Biochemist: A phenylalanine on a target loop sits among side chains from two of the binder's helices. The target is an SMI1 / KNR4 family protein from Exiguobacterium, possibly one domain of it: MEWILSKPLESEENIRDYEQKYGIELPSRLIALIREHNGGRPRPNVFDTRVTKERVAKSLLSFNPSSIDNIWDTTANMRQRLPHDYYPFMIDQFGNYICLYYDPLLDVPAVVFWDEEAQTEEEITSSFDEYLDVFYEPVI

The starting design is a 75-residue minibinder: SAERELVREILAVGLDPEIIDSEEQRRKLRALQKRMPESPTVARVQRFIVDHGEELSQAPDRAAVIEAIVDAFEQ

In silico complex, binder last:
């Protein structure tokens, strides 16, 4: 797994500030990715959801508030439309989001896909660590 | 062909530096995808834009780059 076109993280405090603002604890491996590959693009970048094959991940949302696709504006906009259990961390080429889903009955957040056009959720994995293992090279 | 022209339109939107990473680009790419939703070639071009679009949007001669890519995808 490689990550390209990263945007250097402007401040380590951005991660803590996000967690404090929303009262959540981000997965440790996501924090490590943000530190090393903020706004980065995964390679391979294709994954399946429970119901849809060959979804594409474009990039991590950037933790730098100055970035166009920053996590701060994206999260604020999503909270106006969805329950406060959903926290986007990646965007695709069509403006759909890959989100952490915080269920108080679960020890760690799940990973779900949010289809903006259909206004529907698709399950991906039970944890972020599992999500990092679902990317594959599609058959051409 | 209709598929060749659609691929060219997708690349024109996907490599346009004026709208790169904007909501306008995403909306246009979605609309173009719907014109041939089952085309493997169109799906491959959309993935190509994810992989290379930002980099290629800065190319000095984008029209030449687009035509080269269109030709490559016809194979």
């Amino acid at each position: 797994m490689e990550w390209i076109l990263s945007k250097p993280l402007e401040s380590e405090e951005n991660i803590r500030d996000y967690e404090q603002k929303y009262g959540i604890e981000l997965p440790s491996r996501l924090i490590a990715l943000i530190r090393e590959h903020n706004g980065g693009r995964p390679r391979p970048n294709v994954f399946d959801t429970r119901v849809t094959k060959e979804r594409v991940a474009k990039s991590l949302l950037s933790f730098n508030p100055s970035s166009i696709d920053n996590i701060w504006d994206t999260t604020a906009n999503m909270r106006q439309r969805l329950p406060h259990d959903y926290y986007p961390f990646m965007i695709d080429q069509f403006g759909n989001y890959i989100c952490l889903y915080y269920d108080p009955l679960l020890d760690v957040p799940a990973v779900v896909f949010w289809d903006e056009e259909a206004q529907t959720e698709e399950e991906i994995t039970s944890s972020f660590d599992e999500y990092l293992d679902v990317f594959y090279e599609p058959v051409i | 062909s209709a598929e060749r022209e659609l691929v060219r339109e997708i690349l024109a939107v996907g490599l346009d530096p004026e709208i790169i990473d904007s909501e306008e680009q995403r909306r246009k790419l979605r609309a173009l995808q719907k014109r041939m939703p089952e085309s493997p070639t169109v799906a491959r071009v959309q993935r190509f834009i994810v992989d290379h679009g930002e980099e290629l949007s800065q190319a000095p001669d984008r029209a030449a780059v687009i035509e080269a890519i269109v030709d490559a995808f016809e194979q």

Structural biologist: That residue is the target's Phe94. All the structures and binding effects we discuss are computed, not measured.

Biochemist: What comes of changing Asp21 to Ala, in a binder loop?

Structural biologist: Predicted affinity falls, so the starting design stays. Asp21 forms a salt bridge with target Lys58. Alanine has no charge to offer, which may matter, but the variant cannot be placed reliably on the target.

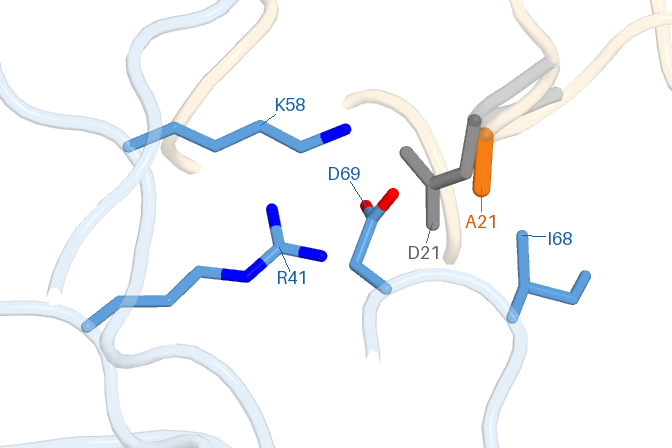
Asp21 to Ala, with the old side chain gray, the new one orange, and target Arg41, Lys58 and Asp69 blue. Throughout, dashed lines are the polar contacts of just the one model drawn; the text counts only contacts that most of the models share.

Biochemist: And its neighbor, Ile20 to Lys?

Structural biologist: It ranks better and becomes the current lead. Neither side chain holds a lasting contact with the target. Binder Glu54 now rests against target Leu5, but the contacts give no clear explanation.

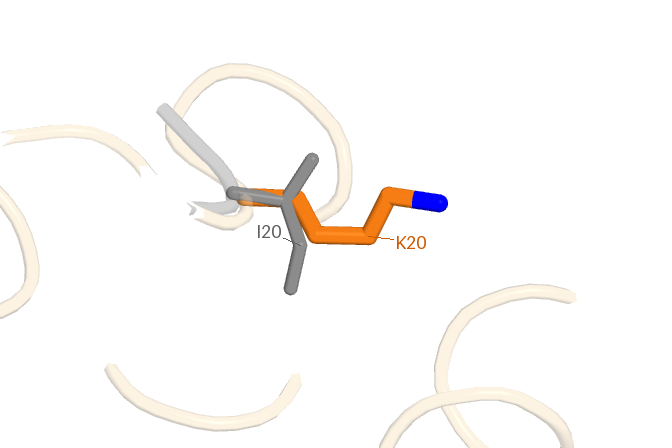
Ile20 to Lys, with no target residue close enough to draw.

Biochemist: What about Arg26 to His, in helix 2?

Structural biologist: That is predicted to boost binding, and it is carried forward. Arginine pairs with target Asp69 and lies against Ile91, Phe94 and Gly95. Histidine gives up the salt bridge but keeps that packing, extends it to target Gln93 and hydrogen-bonds to Lys58. A compact, mostly neutral ring probably suits a spot beside lysine. Target Arg41 also switches partners, from binder Glu54 to Asp21.

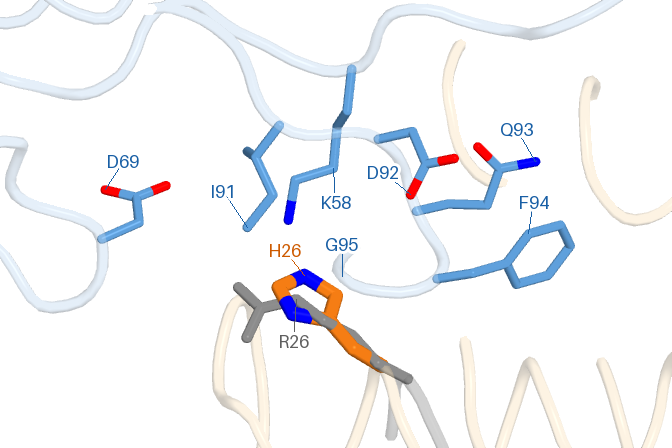
Arg26 to His beside target Lys58, Asp69, Gln93 and Phe94.

Biochemist: Suppose Asp21 to Asn, His26 to Ser and Val50 to Thr come together.

Structural biologist: The predicted loss is large, and none is kept. In the current lead, Asp21 pairs with target Arg41 and Lys58, while Val50 in helix 3 nestles against target Val56, Lys58 and Gln93. The replacements remove a charge, remove the histidine ring and put a hydroxyl into a packed spot. With no trustworthy model of this complex, the blame cannot be divided.

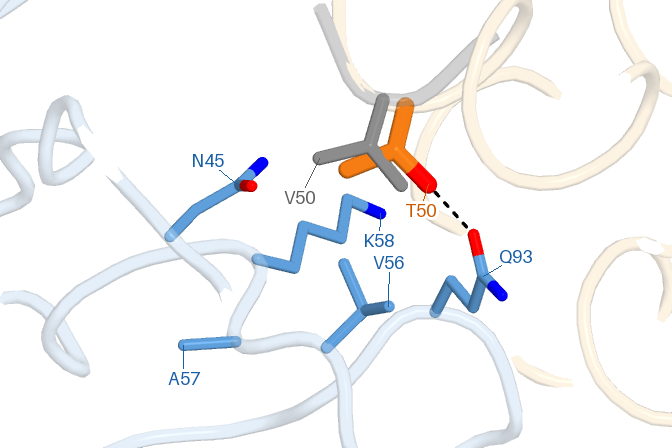
Val50 to Thr near target Val56, Lys58 and Gln93.

Biochemist: How about His26 to Arg, Lys34 to Arg, Met36 to Leu and Glu54 to Asp?

Structural biologist: Computed binding goes down, so the current lead stands. Arg26 regains target Asp69 but brings its positive charge near Lys58. Arg34 in helix 2 touches target Glu117 without lysine's salt bridge, Asp54 in helix 3 pairs with target Arg41, and loop position 36 stays out of contact. Binder Val50 also loses its hold on target Arg43 and Val56. Charge repulsion is one plausible cause among several.

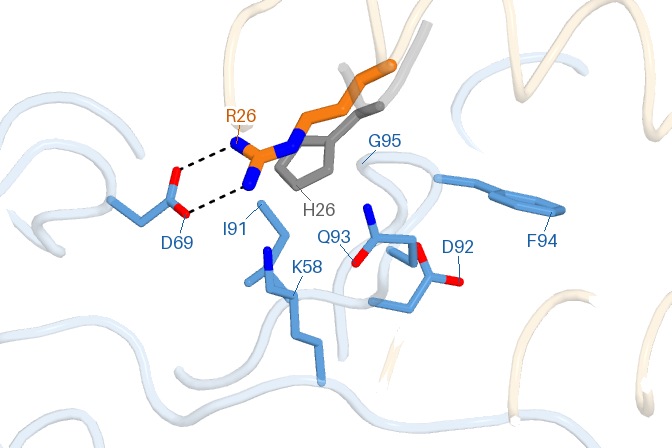
His26 to Arg near target Lys58, Asp69 and Phe94.

Biochemist: What does Gln46 to Leu do in helix 3?

Structural biologist: Predicted affinity is about the same, and the variant is set aside. Both side chains lean on target Phe94. Binder Asp21 loses its salt bridges, while Ser22 gains a hydrogen bond to target Asp69 and binder Glu54 pairs with target Arg41, so the shifts may cancel.

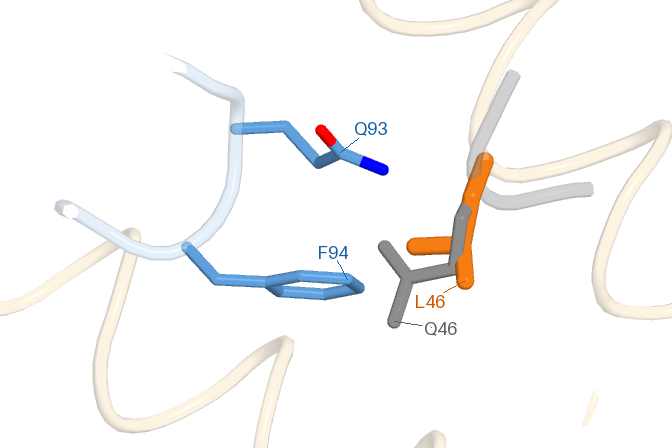
Gln46 to Leu beside target Gln93 and Phe94.

Biochemist: And Asp21 to Glu?

Structural biologist: It ranks far worse, so aspartate stays. Glutamate pairs with target Lys7 and Arg41 instead of Arg41 and Lys58, and remains near the like-charged Asp69. Binder Lys34 also stops packing against target Glu117. Since the charge is unchanged, the extra length seems to be the trouble.

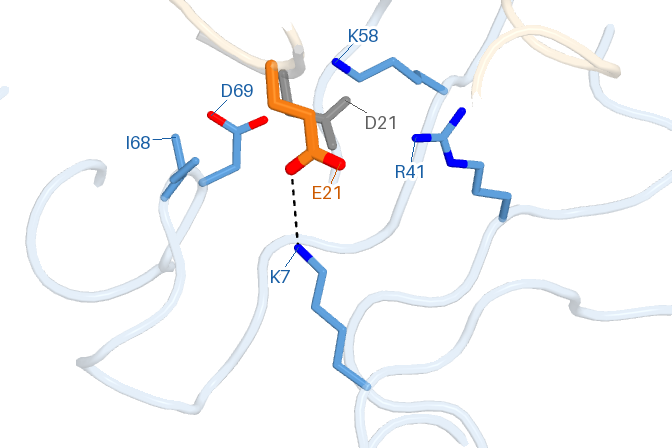
Asp21 to Glu among target Lys7, Arg41, Lys58 and Asp69.

Biochemist: Take Gln25 to Gly, Gln33 to Ser, Gln46 to Leu and Asp51 to Asn.

Structural biologist: That gives a predicted gain, and all four enter the current lead. In helix 2, position 25 has no stable target partner either way, and Ser33 still meets target Phe94, as does Leu46. Asn51 in helix 3 keeps the hydrogen bond to target Asn45 but loses the salt bridge and backbone hydrogen bond to Arg43. Elsewhere, binder Lys20 gains a backbone hydrogen bond to target Lys58, though it nears the positive Arg41, which now pairs with binder Glu54. No single replacement can take the credit.

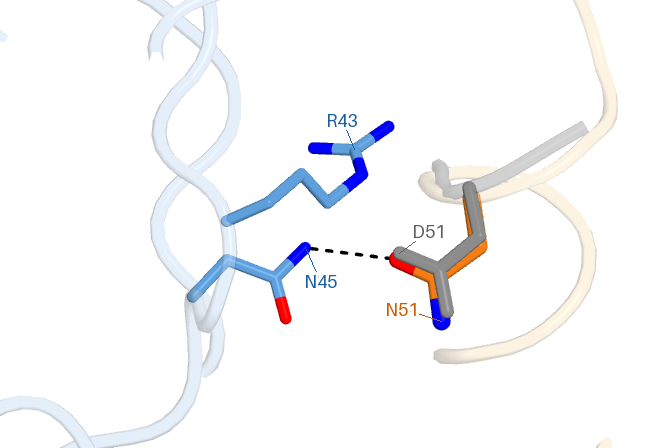
Asp51 to Asn beside target Arg43 and Asn45.

Biochemist: What follows from Arg30 to Lys, Arg44 to Asn and Asn51 to Asp?

Structural biologist: They are predicted to diminish binding and are dropped. Arg30 in helix 2 hydrogen-bonds to the backbone of target Phe94 and lies against both Phe94 and Glu117, whereas lysine keeps only the Phe94 packing. In helix 3, Asn44 loses arginine's contact with target Ile140. Asp51 recovers a backbone hydrogen bond to target Arg43, perhaps too little to offset the lost reach of the arginines.

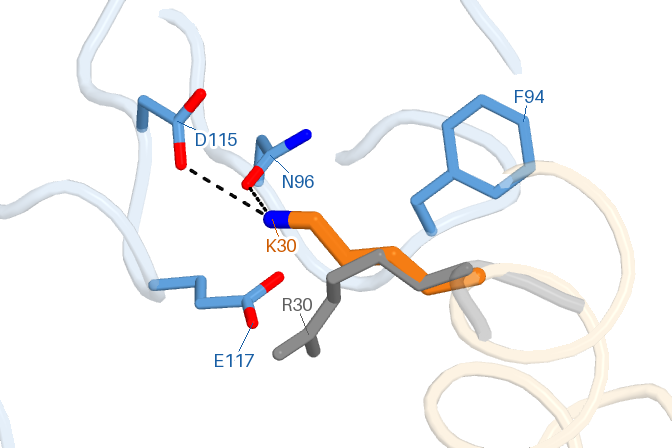
Arg30 to Lys near target Phe94 and Glu117.

Biochemist: And Glu74 to Met, in helix 4?

Structural biologist: Computed binding is essentially level, and the current lead is unchanged. Neither residue engages the target, which fits that result.

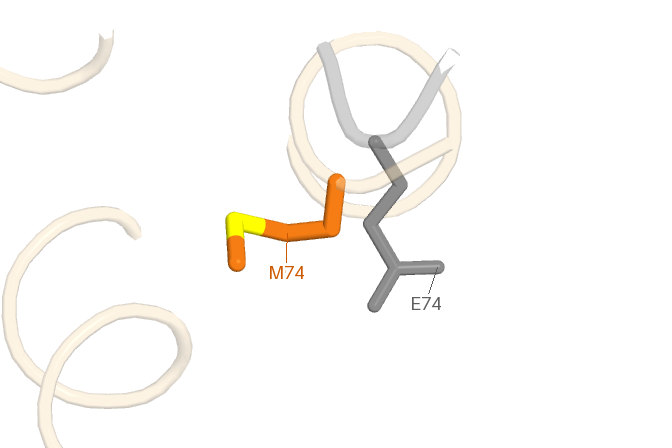
Glu74 to Met, with no target residue near enough to show.

Biochemist: How do Leu15 to Phe, Gly25 to Gln, Leu46 to Phe and Asn51 to Asp fare?

Structural biologist: The variant ranks worse and is not kept. Position 15 in helix 1 stays off the interface, and Gln25 only grazes target Lys58. Phe46 adds a backbone hydrogen bond to target Gln93, and Asp51 restores the salt bridge with target Arg43. However, binder Lys20 and Asp21 both lose their bonds to Lys58, which may outweigh the additions.

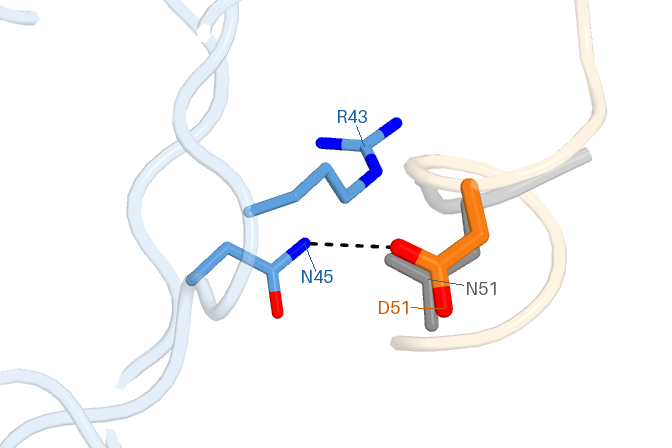
Asn51 to Asp beside target Arg43 and Asn45.

Biochemist: What happens with the binder's Glu54 to Asn?

Structural biologist: It ranks about the same, so glutamate remains. Asparagine still rests against target Leu5 and exchanges the salt bridge with Arg41 for a hydrogen bond. A negative charge appears dispensable here.

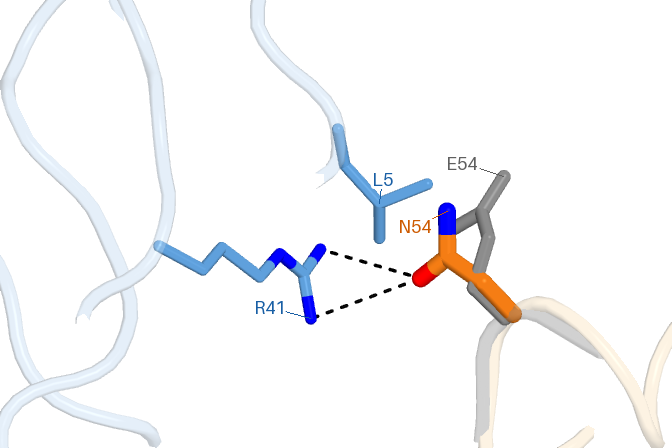
Glu54 to Asn beside target Leu5 and Arg41.

Biochemist: What of Gly25 to Gln, His26 to Arg, Ala43 to Lys and Asn51 to Asp?

Structural biologist: Predicted affinity falls, leaving the current lead in place. Gln25 finds no steady partner, and Lys43 in helix 3 just brushes the target's Glu54. Arg26 and Asp51 form salt bridges with target Asp69 and Arg43, respectively, but the hydrogen bonds from His26 and Lys20 to target Lys58 disappear. Again, new ion pairs seem a poor trade for contacts with that lysine.

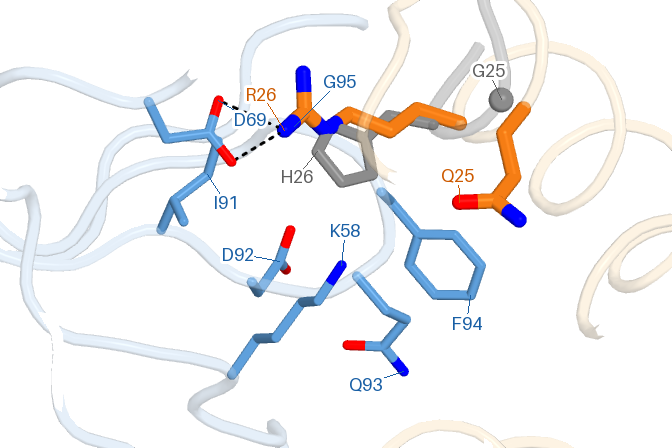
His26 to Arg and Gly25 to Gln near target Lys58, Asp69 and Phe94.

Biochemist: Consider Lys20 to Asp, His26 to Ile and Val50 to Leu.

Structural biologist: Computed binding goes down sharply, and all three are discarded. In the current lead, each of these positions meets target Lys58: Lys20 and His26 through hydrogen bonds, Val50 through packing. Isoleucine's side chain cannot hydrogen-bond, and leucine may crowd valine's space. The variant's placement is too uncertain to confirm either idea.

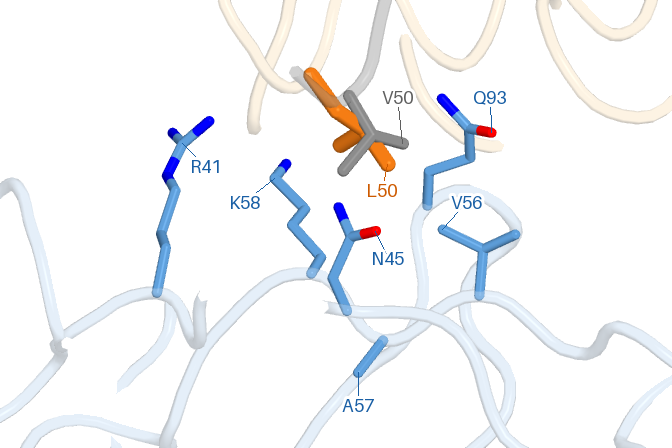
Val50 to Leu near target Val56, Lys58 and Gln93.

Biochemist: And Glu38 to Asp, Ile49 to Val and Glu74 to Met?

Structural biologist: Predicted affinity rises, making this the current lead. Position 38 lies in a loop, 49 in helix 3 and 74 in helix 4, and none keeps a contact with the target before or after, so the contacts do not explain the gain. Met74 makes little difference alone, which points to the other two replacements or to the combination.

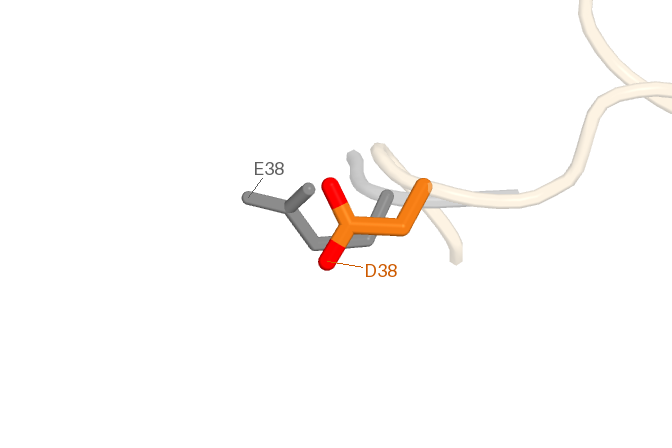
Glu38 to Asp, with no target residue within drawing distance.

Biochemist: What does His26 to Arg do by itself?

Structural biologist: It brings a predicted loss, so histidine stays. Arginine keeps the packing against target Gln93, Phe94 and Gly95, adds Ile91 and pairs with Asp69. But the hydrogen bond to target Lys58 goes, as does the salt bridge between binder Asp21 and target Arg41. Those interactions seem worth more than what arginine adds.

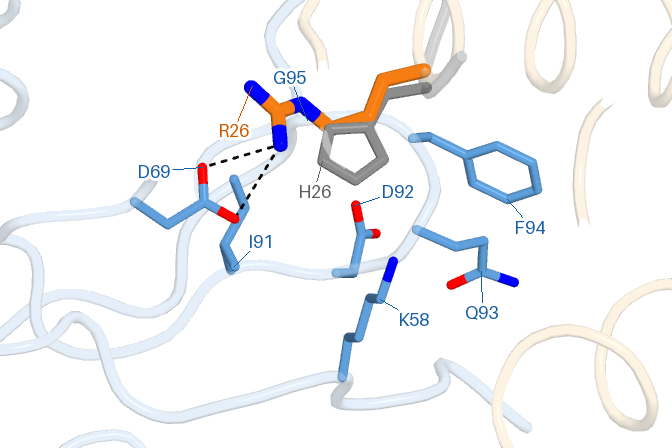
His26 to Arg among target Lys58, Asp69, Ile91 and Phe94.

Biochemist: How about Arg30 to Val, Pro40 to Ile, Arg44 to Ala and Arg47 to Val?

Structural biologist: That variant ranks far worse and is dropped. Val30 retains target Phe94 but no longer reaches Glu117. In helix 3, Ile40 and Ala44 only skim target Ile140, which Arg44 lies against in the current lead. Arg47 pairs with the target's Glu54 and stretches across its Val56 and Pro138, whereas valine merely brushes Val56. Shortening three arginines probably strips away too much interface, though their shares cannot be separated.

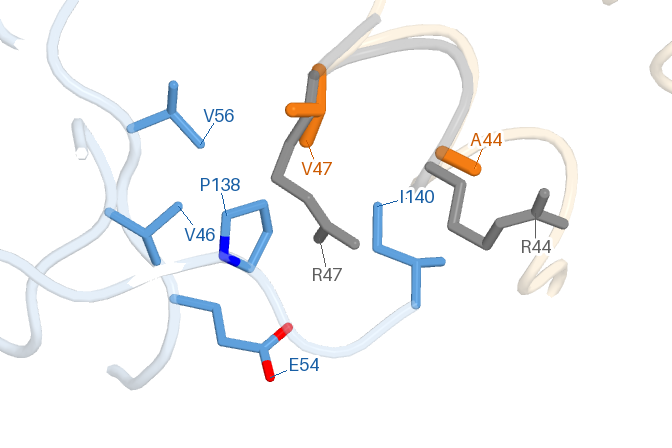
Arg47 to Val and Arg44 to Ala near target Glu54, Val56, Pro138 and Ile140.

Biochemist: Which design comes out best overall?

Structural biologist: The one carrying Ile20 to Lys, Gln25 to Gly, Arg26 to His, Gln33 to Ser, Glu38 to Asp, Gln46 to Leu, Ile49 to Val, Asp51 to Asn and Glu74 to Met. It ranks far better than the starting design, and its interface is predicted with confidence. Its sequence is: SAERELVREILAVGLDPEIKDSEEGHRKLRALSKRMPDSPTVARVLRFVVNHGEELSQAPDRAAVIEAIVDAFMQ

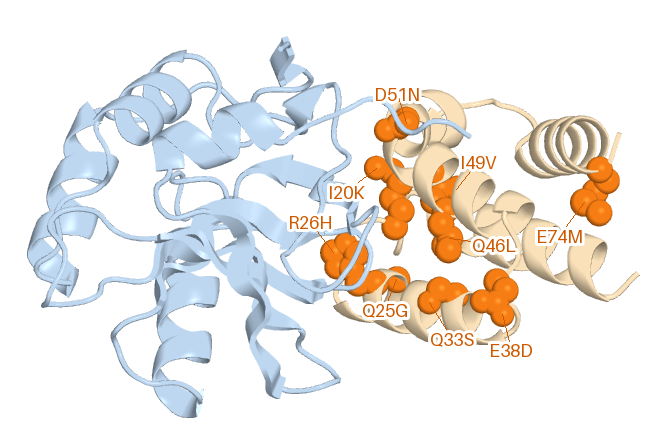
The whole final complex, with the target pale blue, the binder pale orange and the side chains that differ from the start as orange spheres.

Biochemist: So what does this target want from a binder?

Structural biologist: The predictions favor a binder that surrounds target Phe94 and holds on to target Lys58. Binder His26, Leu29, Arg30, Ser33 and Leu46 enclose the phenylalanine, with glutamine about as good as leucine at 46. Around the lysine, the clearest preferences are the short, acidic aspartate at 21 and a compact, hydrogen-bonding histidine at 26. Lysine is preferred to isoleucine at 20, and Val50 supplies small, nonpolar packing.

Further out, long basic side chains at binder positions 30, 34, 44 and 47 reach the target's Glu117, Ile140 and Glu54. Binder positions 51 and 54 tolerate neutral polar residues, which can hydrogen-bond to target Asn45 and Arg41.

The predictions disfavor alanine or glutamate at 21 and arginine at 26. Less certainly, because those replacements come in groups, they disfavor altering Val50 or shortening the arginines at 30, 44 and 47. They also argue against adding a salt bridge at the expense of the hydrogen bonds to target Lys58.